Side-chain swaps in a minibinder against a cupin protein

The target was a cupin domain-containing protein from a Deltaproteobacteria bacterium, possibly a single domain of it. Its site was a proline-containing loop and neighboring strands, with several charged side chains.

Target sequence: MKFIRLYSGDDGQSHFEELERSEGSALFSKLESATAVVFKNDPAPHLVEWHPAPRRQYMITLSGSVDIRIADGTVKTFGPGDVLLAEDLTGQGHTAVAKNWVRAFVHLD

Starting 92-residue minibinder: LRETIERIERVLEEMREVVENEKDPKKAQSRLLRAISKLYQLFKKIKGMRKGYIAGLFFEDAAEKGDLEEAKERFEALRKAVEEDLEKARRQ

Backbone model:
């Protein structure tokens, strides 16, 4: 299971950070407020061009996958059970390549 | 409040220009997704932008799919929803 943070750096680019389940971290069992849950289904492969995250949100893949690319060429694949905390709200953002991608978005704003 | 409203109106004008004039579909998609993100950040600075936010979600979905004709229709709904929200915000 991947649990990855995507954020905007001072260089105007998105970066990945692995979120850890350390003893000092309350990543799990954390109470968080959410404003909406949205389920989306992309039955055909497609590319979403460079964009920042529209808001702070979790993305949880339920089936299929998405490849998220950032400016340095790094690509991370999110399959079933993988979680992205998307908060790269500024800068160039990322691209997404969806492959039969069913997911839940949890809006945090 | 006045400065934030002016910024919202400028973002809406940018979006209108893209849906009407951008000939490269991939560039249009990127520009529209960037613009809607700016719009959401500005909405957070004003209470009561619910109609704009909801209409924005429909617009965002159309843009993500690359359906620029639907995005144009959703933009008109978004513009109207935002103007309604802003009229209420000005009275507060």
């Amino acid at each position: 299971m991947k649990f990855i943070r995507l954020y905007s750096g001072d260089d105007g680019q998105s970066h990945f950070e692995e979120l850890e389940r350390s003893e000092g971290s309350a990543l799990f069992s954390k109470l968080e407020s959410a404003t909406a849950v949205v389920f989306k289904n992309d039955p055909a492969p497609h590319l979403v061009e460079w964009h920042p995250a529209p808001r702070r949100q979790y993305m949880i893949t339920l089936s299929g996958s998405v490849d998220i690319r950032i400016a340095d060429g790094t690509v991370k694949t999110f399959g079933p059970g993988d979680v992205l905390l998307a908060e790269d709200l500024t800068g160039q953002g990322h691209t997404a390549v969806a492959k039969n991608w069913v997911r839940a978005f949890v809006h945090l704003d | 409040l006045r400065e934030t409203i002016e910024r919202i109106e400028r973002v809406l004008e940018e979006m209108r220009e893209v849906v009407e004039n951008e000939k490269d579909p991939k560039k249009a998609q990127s520009r529209l997704l960037r613009a809607i993100s700016k719009l959401y950040q500005l909405f957070k600075k004003i209470k009561g932008m619910r109609k704009g936010y909801i209409a924005g979600l429909f617009f965002e979905d159309a843009a993500e799919k690359g359906d620029l004709e639907e995005a144009k229709e959703r933009f008109e709904a978004l513009r109207k929803a935002v103007e309604e929200d802003l009229e209420k915000a000005r009275r507060q």

Binder helix 2 lay along the target loop from Glu49 to Arg55, while helix 3 reached target Lys40, Arg55 and His107. All structures and binding outcomes here were predicted, not measured. Each round was built on and compared with the parent, the best design so far. Swaps always refer to the binder.

Round 1 tried K26H/Y40I/K44R, and the modelled interface was about unchanged, so the parent stayed. On helix 2, His26 added a hydrogen bond to target Glu49, but Ile40 kept target Pro54 while losing Arg55, and Arg44 touched target Asp109 without the former salt bridge. Binder Ser37 and Gln41 gained hydrogen bonds to the target backbone, so gains may have offset losses.

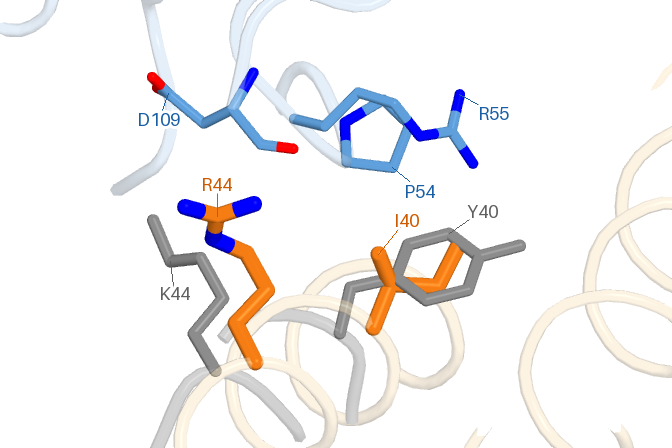
Y40I/K44R near target Pro54, Arg55 and Asp109, with old side chains gray, new ones orange and target residues blue. Throughout, dashed lines are the polar contacts of just the one model drawn; the text counts only contacts that most of the models share.

Round 2, Q29F/Y53W/E60A, greatly underperformed in silico. The variant could not be placed reliably. Gln29 on helix 2 had hydrogen-bonded to the target Glu49 backbone, while Tyr53 and Glu60 on helix 3 held target Arg55. Removing these polar groups together probably cost too much.

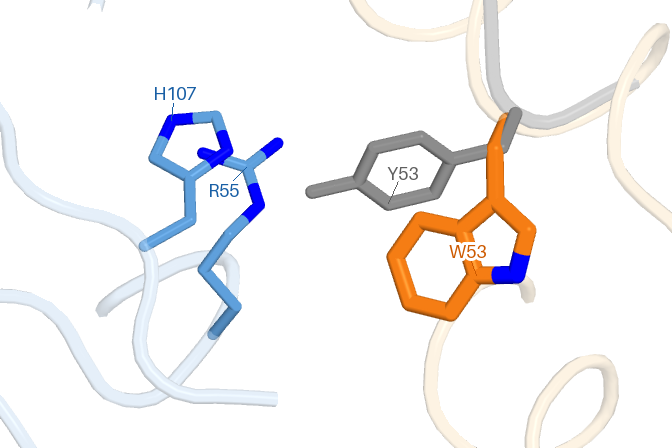
Y53W overlaid on the parent's pose, near target Arg55 and His107.

In round 3, Y40M/Y53I/L57V was expected to reduce affinity, and the binding geometry became uncertain. Both binder tyrosines had contacted target Arg55, which Leu57 on helix 3 only grazed. Aliphatic replacements offer an arginine neither a ring nor a hydroxyl, which may explain the decline.

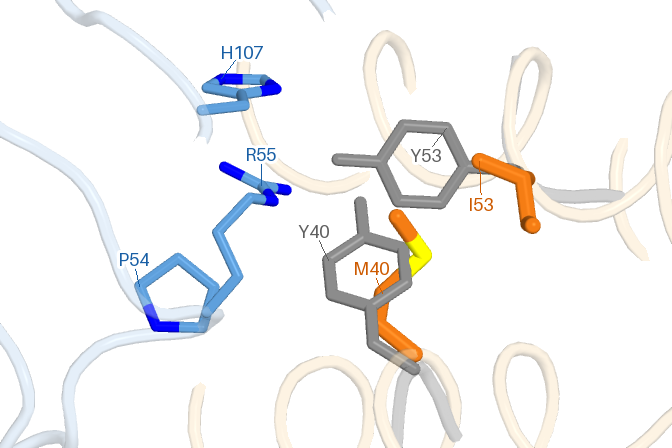
Y40M/Y53I overlaid on the parent's pose, near target Pro54, Arg55 and His107.

Round 4 introduced L57F/E60Q, expected to give a much weaker binder. No dependable complex emerged. Glutamine lacks the charge behind Glu60's salt bridge to target Arg55, though this round could not separate that loss from the added bulk at binder position 57.

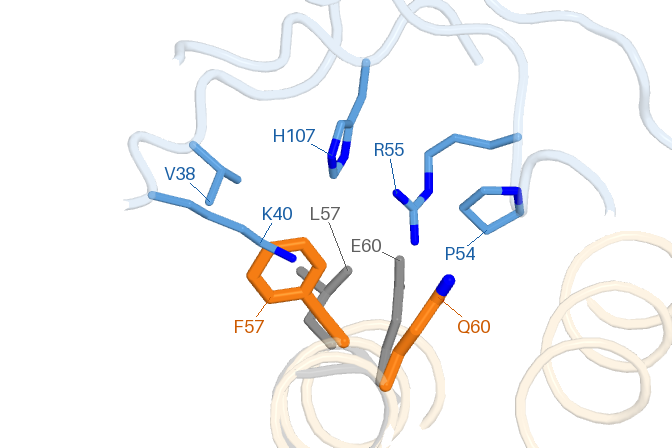
L57F/E60Q overlaid on the parent's pose, near target Val38, Lys40, Pro54, Arg55 and His107.

With I36T/F58L/K65R in round 5, the modelled interface improved greatly, and this became the parent. Positions 36 on helix 2 and 58 on helix 3 had no steady target contact before or after, and Arg65 merely brushed target His46. Binder Ser37 gained a hydrogen bond to the target Ala53 backbone. The helices may have settled differently, but the contacts explain little of so large a gain.

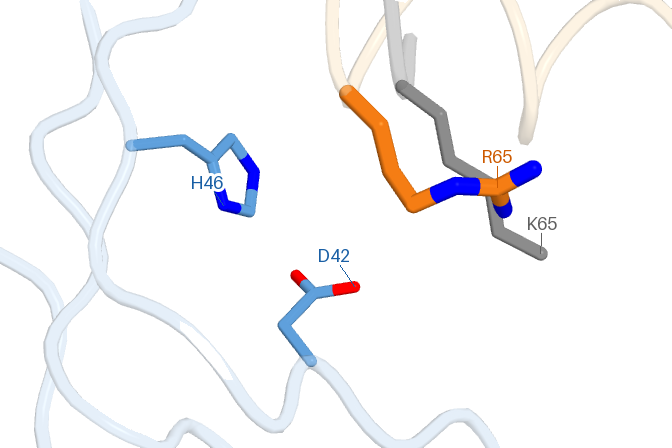
K65R near target Asp42 and His46.

Round 6 tested E60R/R65S, both on helix 3, and the modelled interface deteriorated sharply, leaving no trustworthy placement. Arg60 put a positive charge where glutamate had paired with target Arg55, so repulsion was a likely cause.

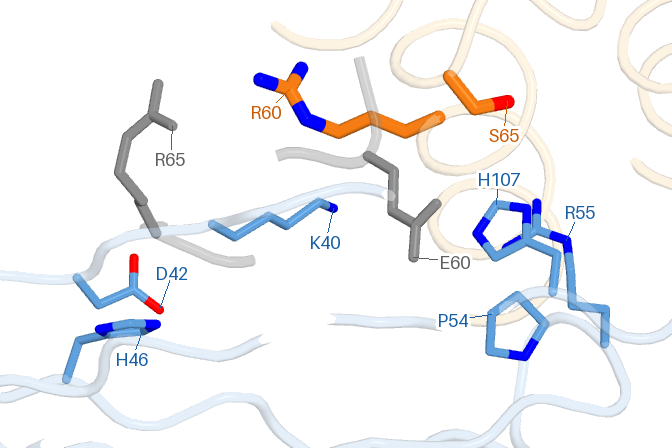
E60R/R65S near target Lys40, Asp42, His46, Pro54, Arg55 and His107.

Round 7, L57F/R79I, was expected to enhance affinity and became the parent. Where leucine had made only glancing contact, Phe57 rested against target Val38, Lys40 and His107, and binder Ser37 now also lay against target Pro54. Position 79 on helix 4 stayed off the interface, so the broad ring covering the strands was the likelier contributor. This also cast suspicion on E60Q in round 4, although the parent differed.

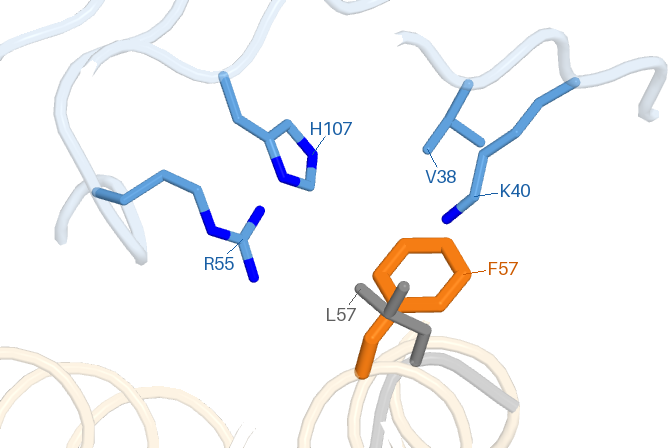
L57F near target Val38, Lys40, Arg55 and His107.

In round 8, L39M/G52A/E70K underperformed in silico. These positions, on helices 2, 3 and 4, had no steady target contact in either design. Binder Ser37 stopped resting on target Pro54, but the contacts otherwise left the decline unexplained.

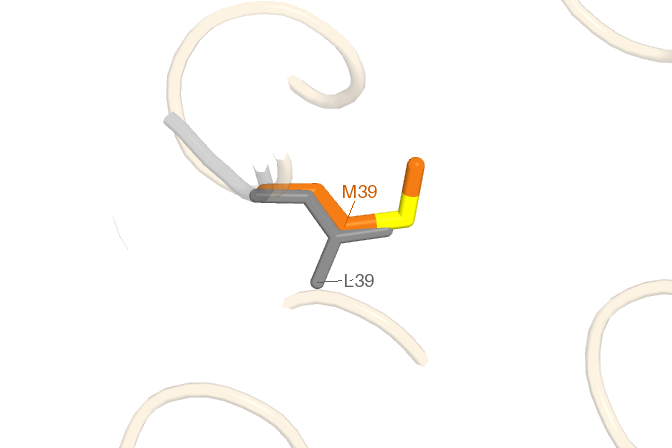
L39M, with no target residue close enough to draw.

Round 9 made E70K/A77D, expected to reduce affinity greatly. Both helix 4 positions remained outside the interface. Binder Arg65 gained a salt bridge with target Asp42, while binder Ser37 again lost target Pro54. Aspartate suits helices poorly and may have strained the fold.

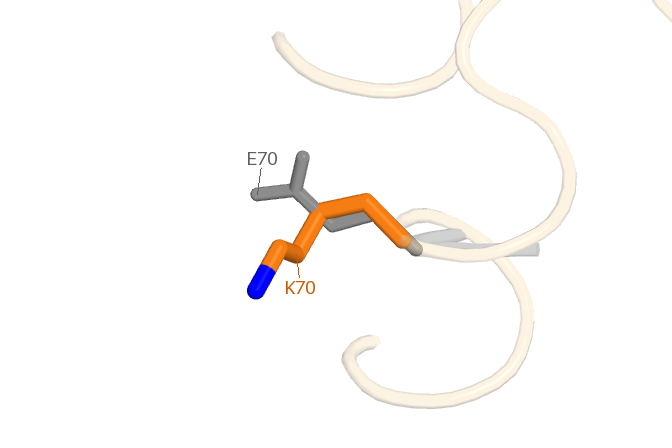
E70K, with no target residue close enough to draw.

Round 10 tried E64P/R65S, and the modelled interface deteriorated severely, with no reliable docking. Proline removed the acid that had paired with target Lys40 and probably distorted helix 3, while serine shortened a side chain that had grazed target Asp42.

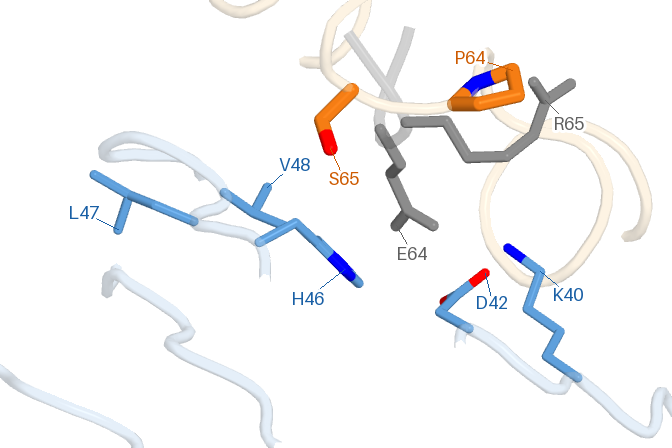
E64P/R65S overlaid on the parent's pose, near target Lys40, Asp42, His46, Leu47 and Val48.

In round 11, L1M/G52A/A55E roughly matched the parent in silico and was not kept. Neither the binder's first residue nor the two helix 3 positions engaged the target, before or after. Tolerance of G52A here hinted that L39M or E70K lay behind round 8.

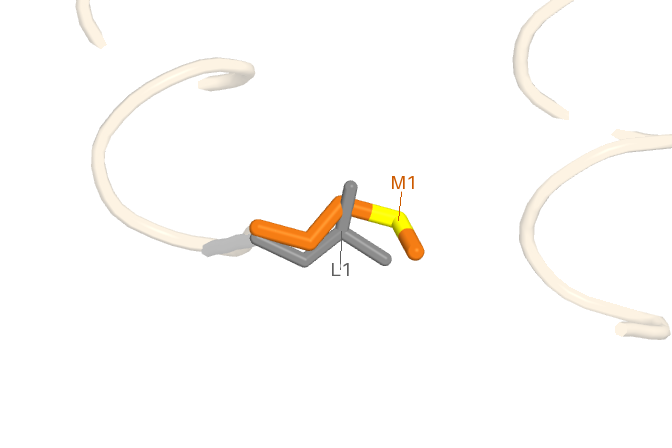
L1M, with no target residue close enough to draw.

Round 12, Y40E/F57V, was expected to give a far weaker binder. Glu40 formed a salt bridge with target Arg55 but lost Pro54, and Val57 reached target His107 but no longer Val38 or Lys40. Binder Tyr53 also lost its hold on target Arg55. The new charge pair apparently could not replace the aromatic surface.

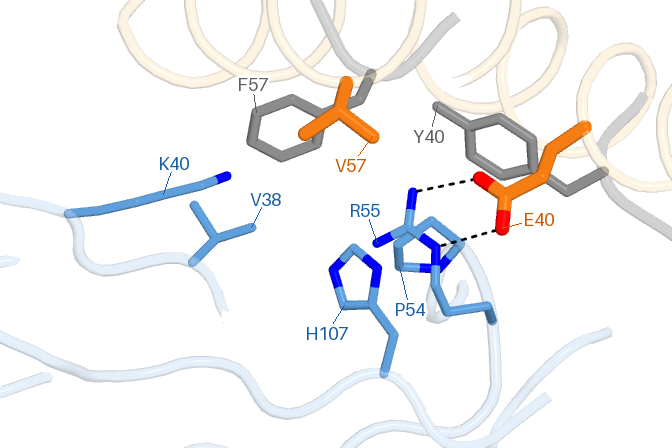
Y40E/F57V near target Val38, Lys40, Pro54, Arg55 and His107.

Round 13 changed helix 2 with L33N/S37V/Y40W and underperformed badly in silico. Asn33 still met target His51. Val37 lay against target Pro52 and Pro54 but lacked serine's hydrogen bonds to the Ala53 and Leu89 backbone. Trp40 stayed against target Arg55 without tyrosine's hydrogen bond. Nonpolar contact seemed a poor substitute for these bonds.

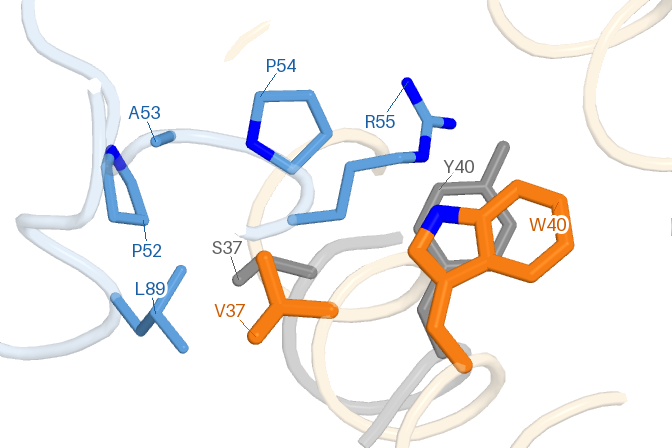
S37V/Y40W near target Pro52, Ala53, Pro54, Arg55 and Leu89.

In round 14, Q41R/K44H/F57R was expected to reduce affinity sharply, and the binder's placement became uncertain. Gln41 and Lys44 on helix 2 had made only marginal contacts. The likelier problem was Arg57, which replaced a well-seated ring with a positive charge near target Lys40 and Arg55.

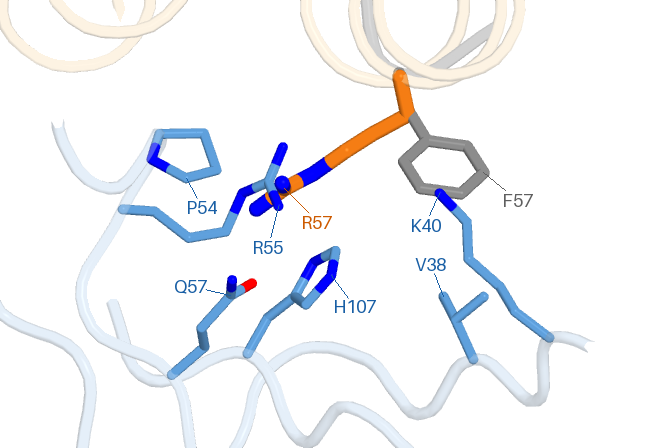
F57R overlaid on the parent's pose, near target Val38, Lys40, Pro54, Arg55, Gln57 and His107.

With Q29K/Q41M/Y53Q in round 15, the modelled interface deteriorated greatly and no credible arrangement remained. Binder Tyr53 had both leaned on and hydrogen-bonded to target Arg55 and His107, a double role that glutamine probably could not fill. Gln29's grip on target Val48 and Glu49 may also have mattered.

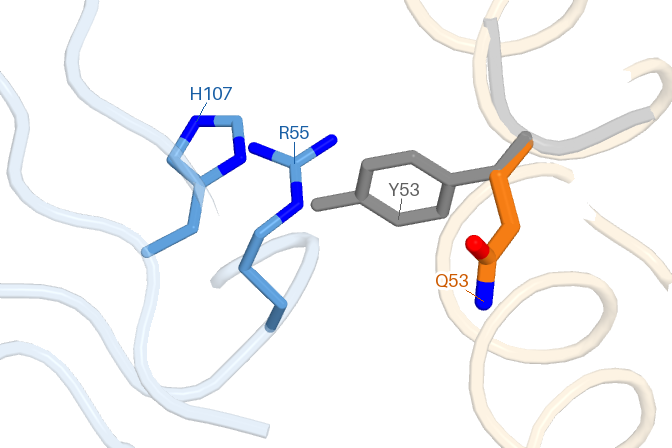
Y53Q overlaid on the parent's pose, near target Arg55 and His107.

Round 16, K26R/S30M/L33N, underperformed heavily in silico, without a dependable complex. These helix 2 positions had tracked target Glu49, Trp50 and His51. Methionine could not reproduce serine's hydrogen bond to the Trp50 backbone and may have crowded the loop.

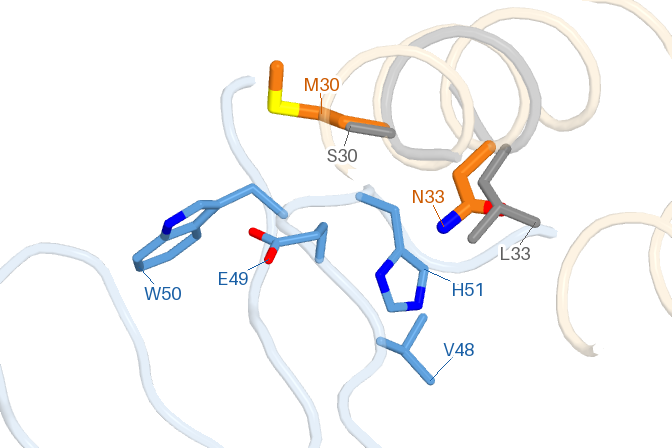
S30M/L33N overlaid on the parent's pose, near target Val48, Glu49, Trp50 and His51.

Round 17 tested D61E/E64Y, expected to be a much weaker binder. It could not be positioned with confidence. Both original helix 3 acids had formed salt bridges with target Lys40. Tyrosine removed one charge, and the longer glutamate may have misplaced the other.

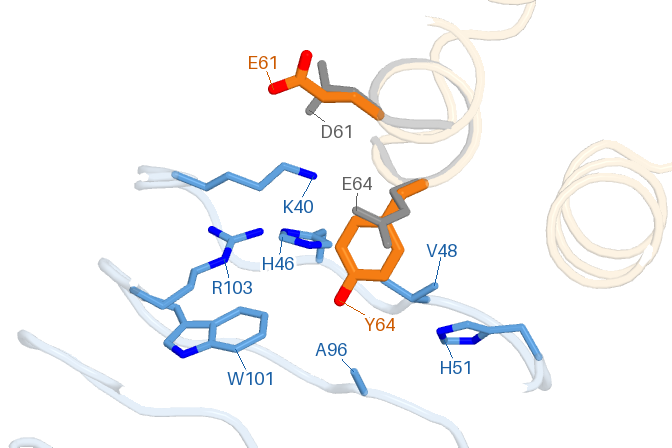
D61E/E64Y overlaid on the parent's pose, near target Lys40, His46, Val48, His51, Ala96, Trp101 and Arg103.

In round 18, Q41L/D61T made the modelled interface deteriorate steeply, and its geometry was unresolved. Threonine removed an acidic partner of target Lys40, suggesting that binder Glu64 alone was insufficient, although leucine near target Pro54, Arg55 and Leu89 may share the blame.

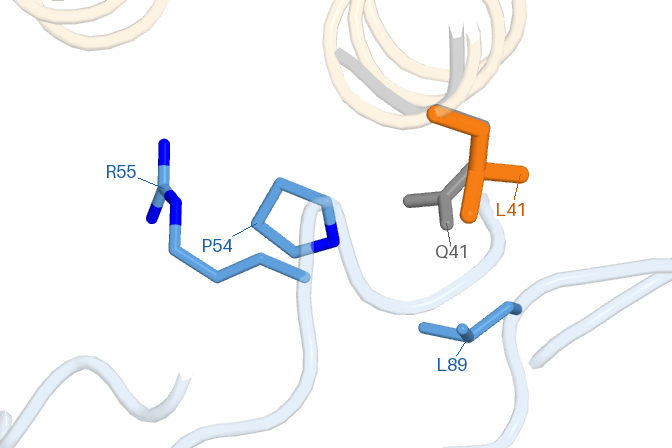
Q41L overlaid on the parent's pose, near target Pro54, Arg55 and Leu89.

Round 19 made R34S/E64V, expected to reduce affinity greatly. Docking was again unreliable. Arg34 on helix 2 had lain across target Pro52 and hydrogen-bonded to the Gly91 and Gln92 backbone. Serine was probably too short to bridge those loops, and Val64 had no charge to offer target Lys40.

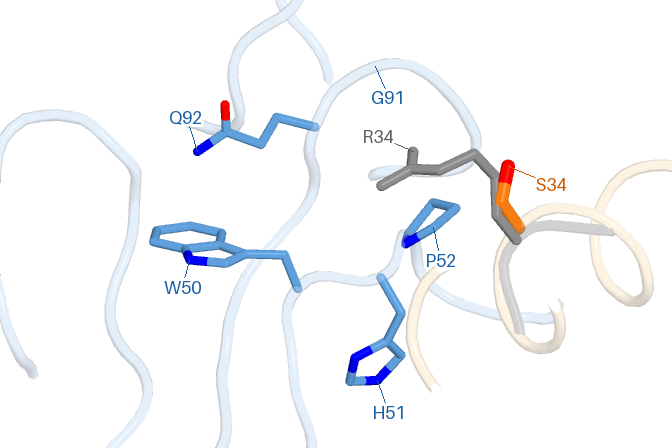
R34S overlaid on the parent's pose, near target Trp50, His51, Pro52, Gly91 and Gln92.

The best design came from round 7 and carried I36T/L57F/F58L/K65R/R79I. It far outperformed the start in silico, with a confidently predicted interface.

Final sequence: LRETIERIERVLEEMREVVENEKDPKKAQSRLLRATSKLYQLFKKIKGMRKGYIAGFLFEDAAERGDLEEAKERFEALIKAVEEDLEKARRQ

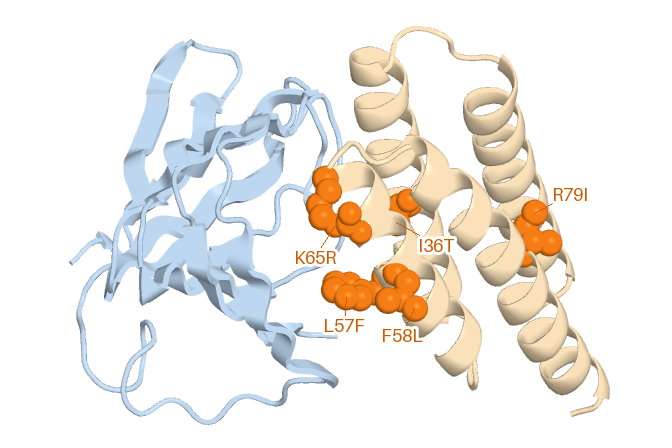
The final complex, with the target pale blue, the binder pale orange and side chains that differ from the start as orange spheres.

On binder helix 2, the predictions favor polar side chains that hydrogen-bond to the target's loop backbone: Gln29, small serines at 30 and 37, and the long Arg34. Alongside them, Leu33 covers target His51, and Tyr40 covers target Pro54 and Arg55. On helix 3, they favor aromatic rings and acids: Tyr53 against target Arg55 and His107, Phe57 over target Val38, Lys40 and His107, Glu60 paired with target Arg55, and Asp61 and Glu64 with target Lys40.

They disfavor removing or reversing those acids, replacing the helix 3 rings with small or charged groups, enlarging the serines, and introducing poor helix formers. Positions off the interface can also shift the prediction greatly in either direction. Because every round combined swaps, each single-position preference remains an inference.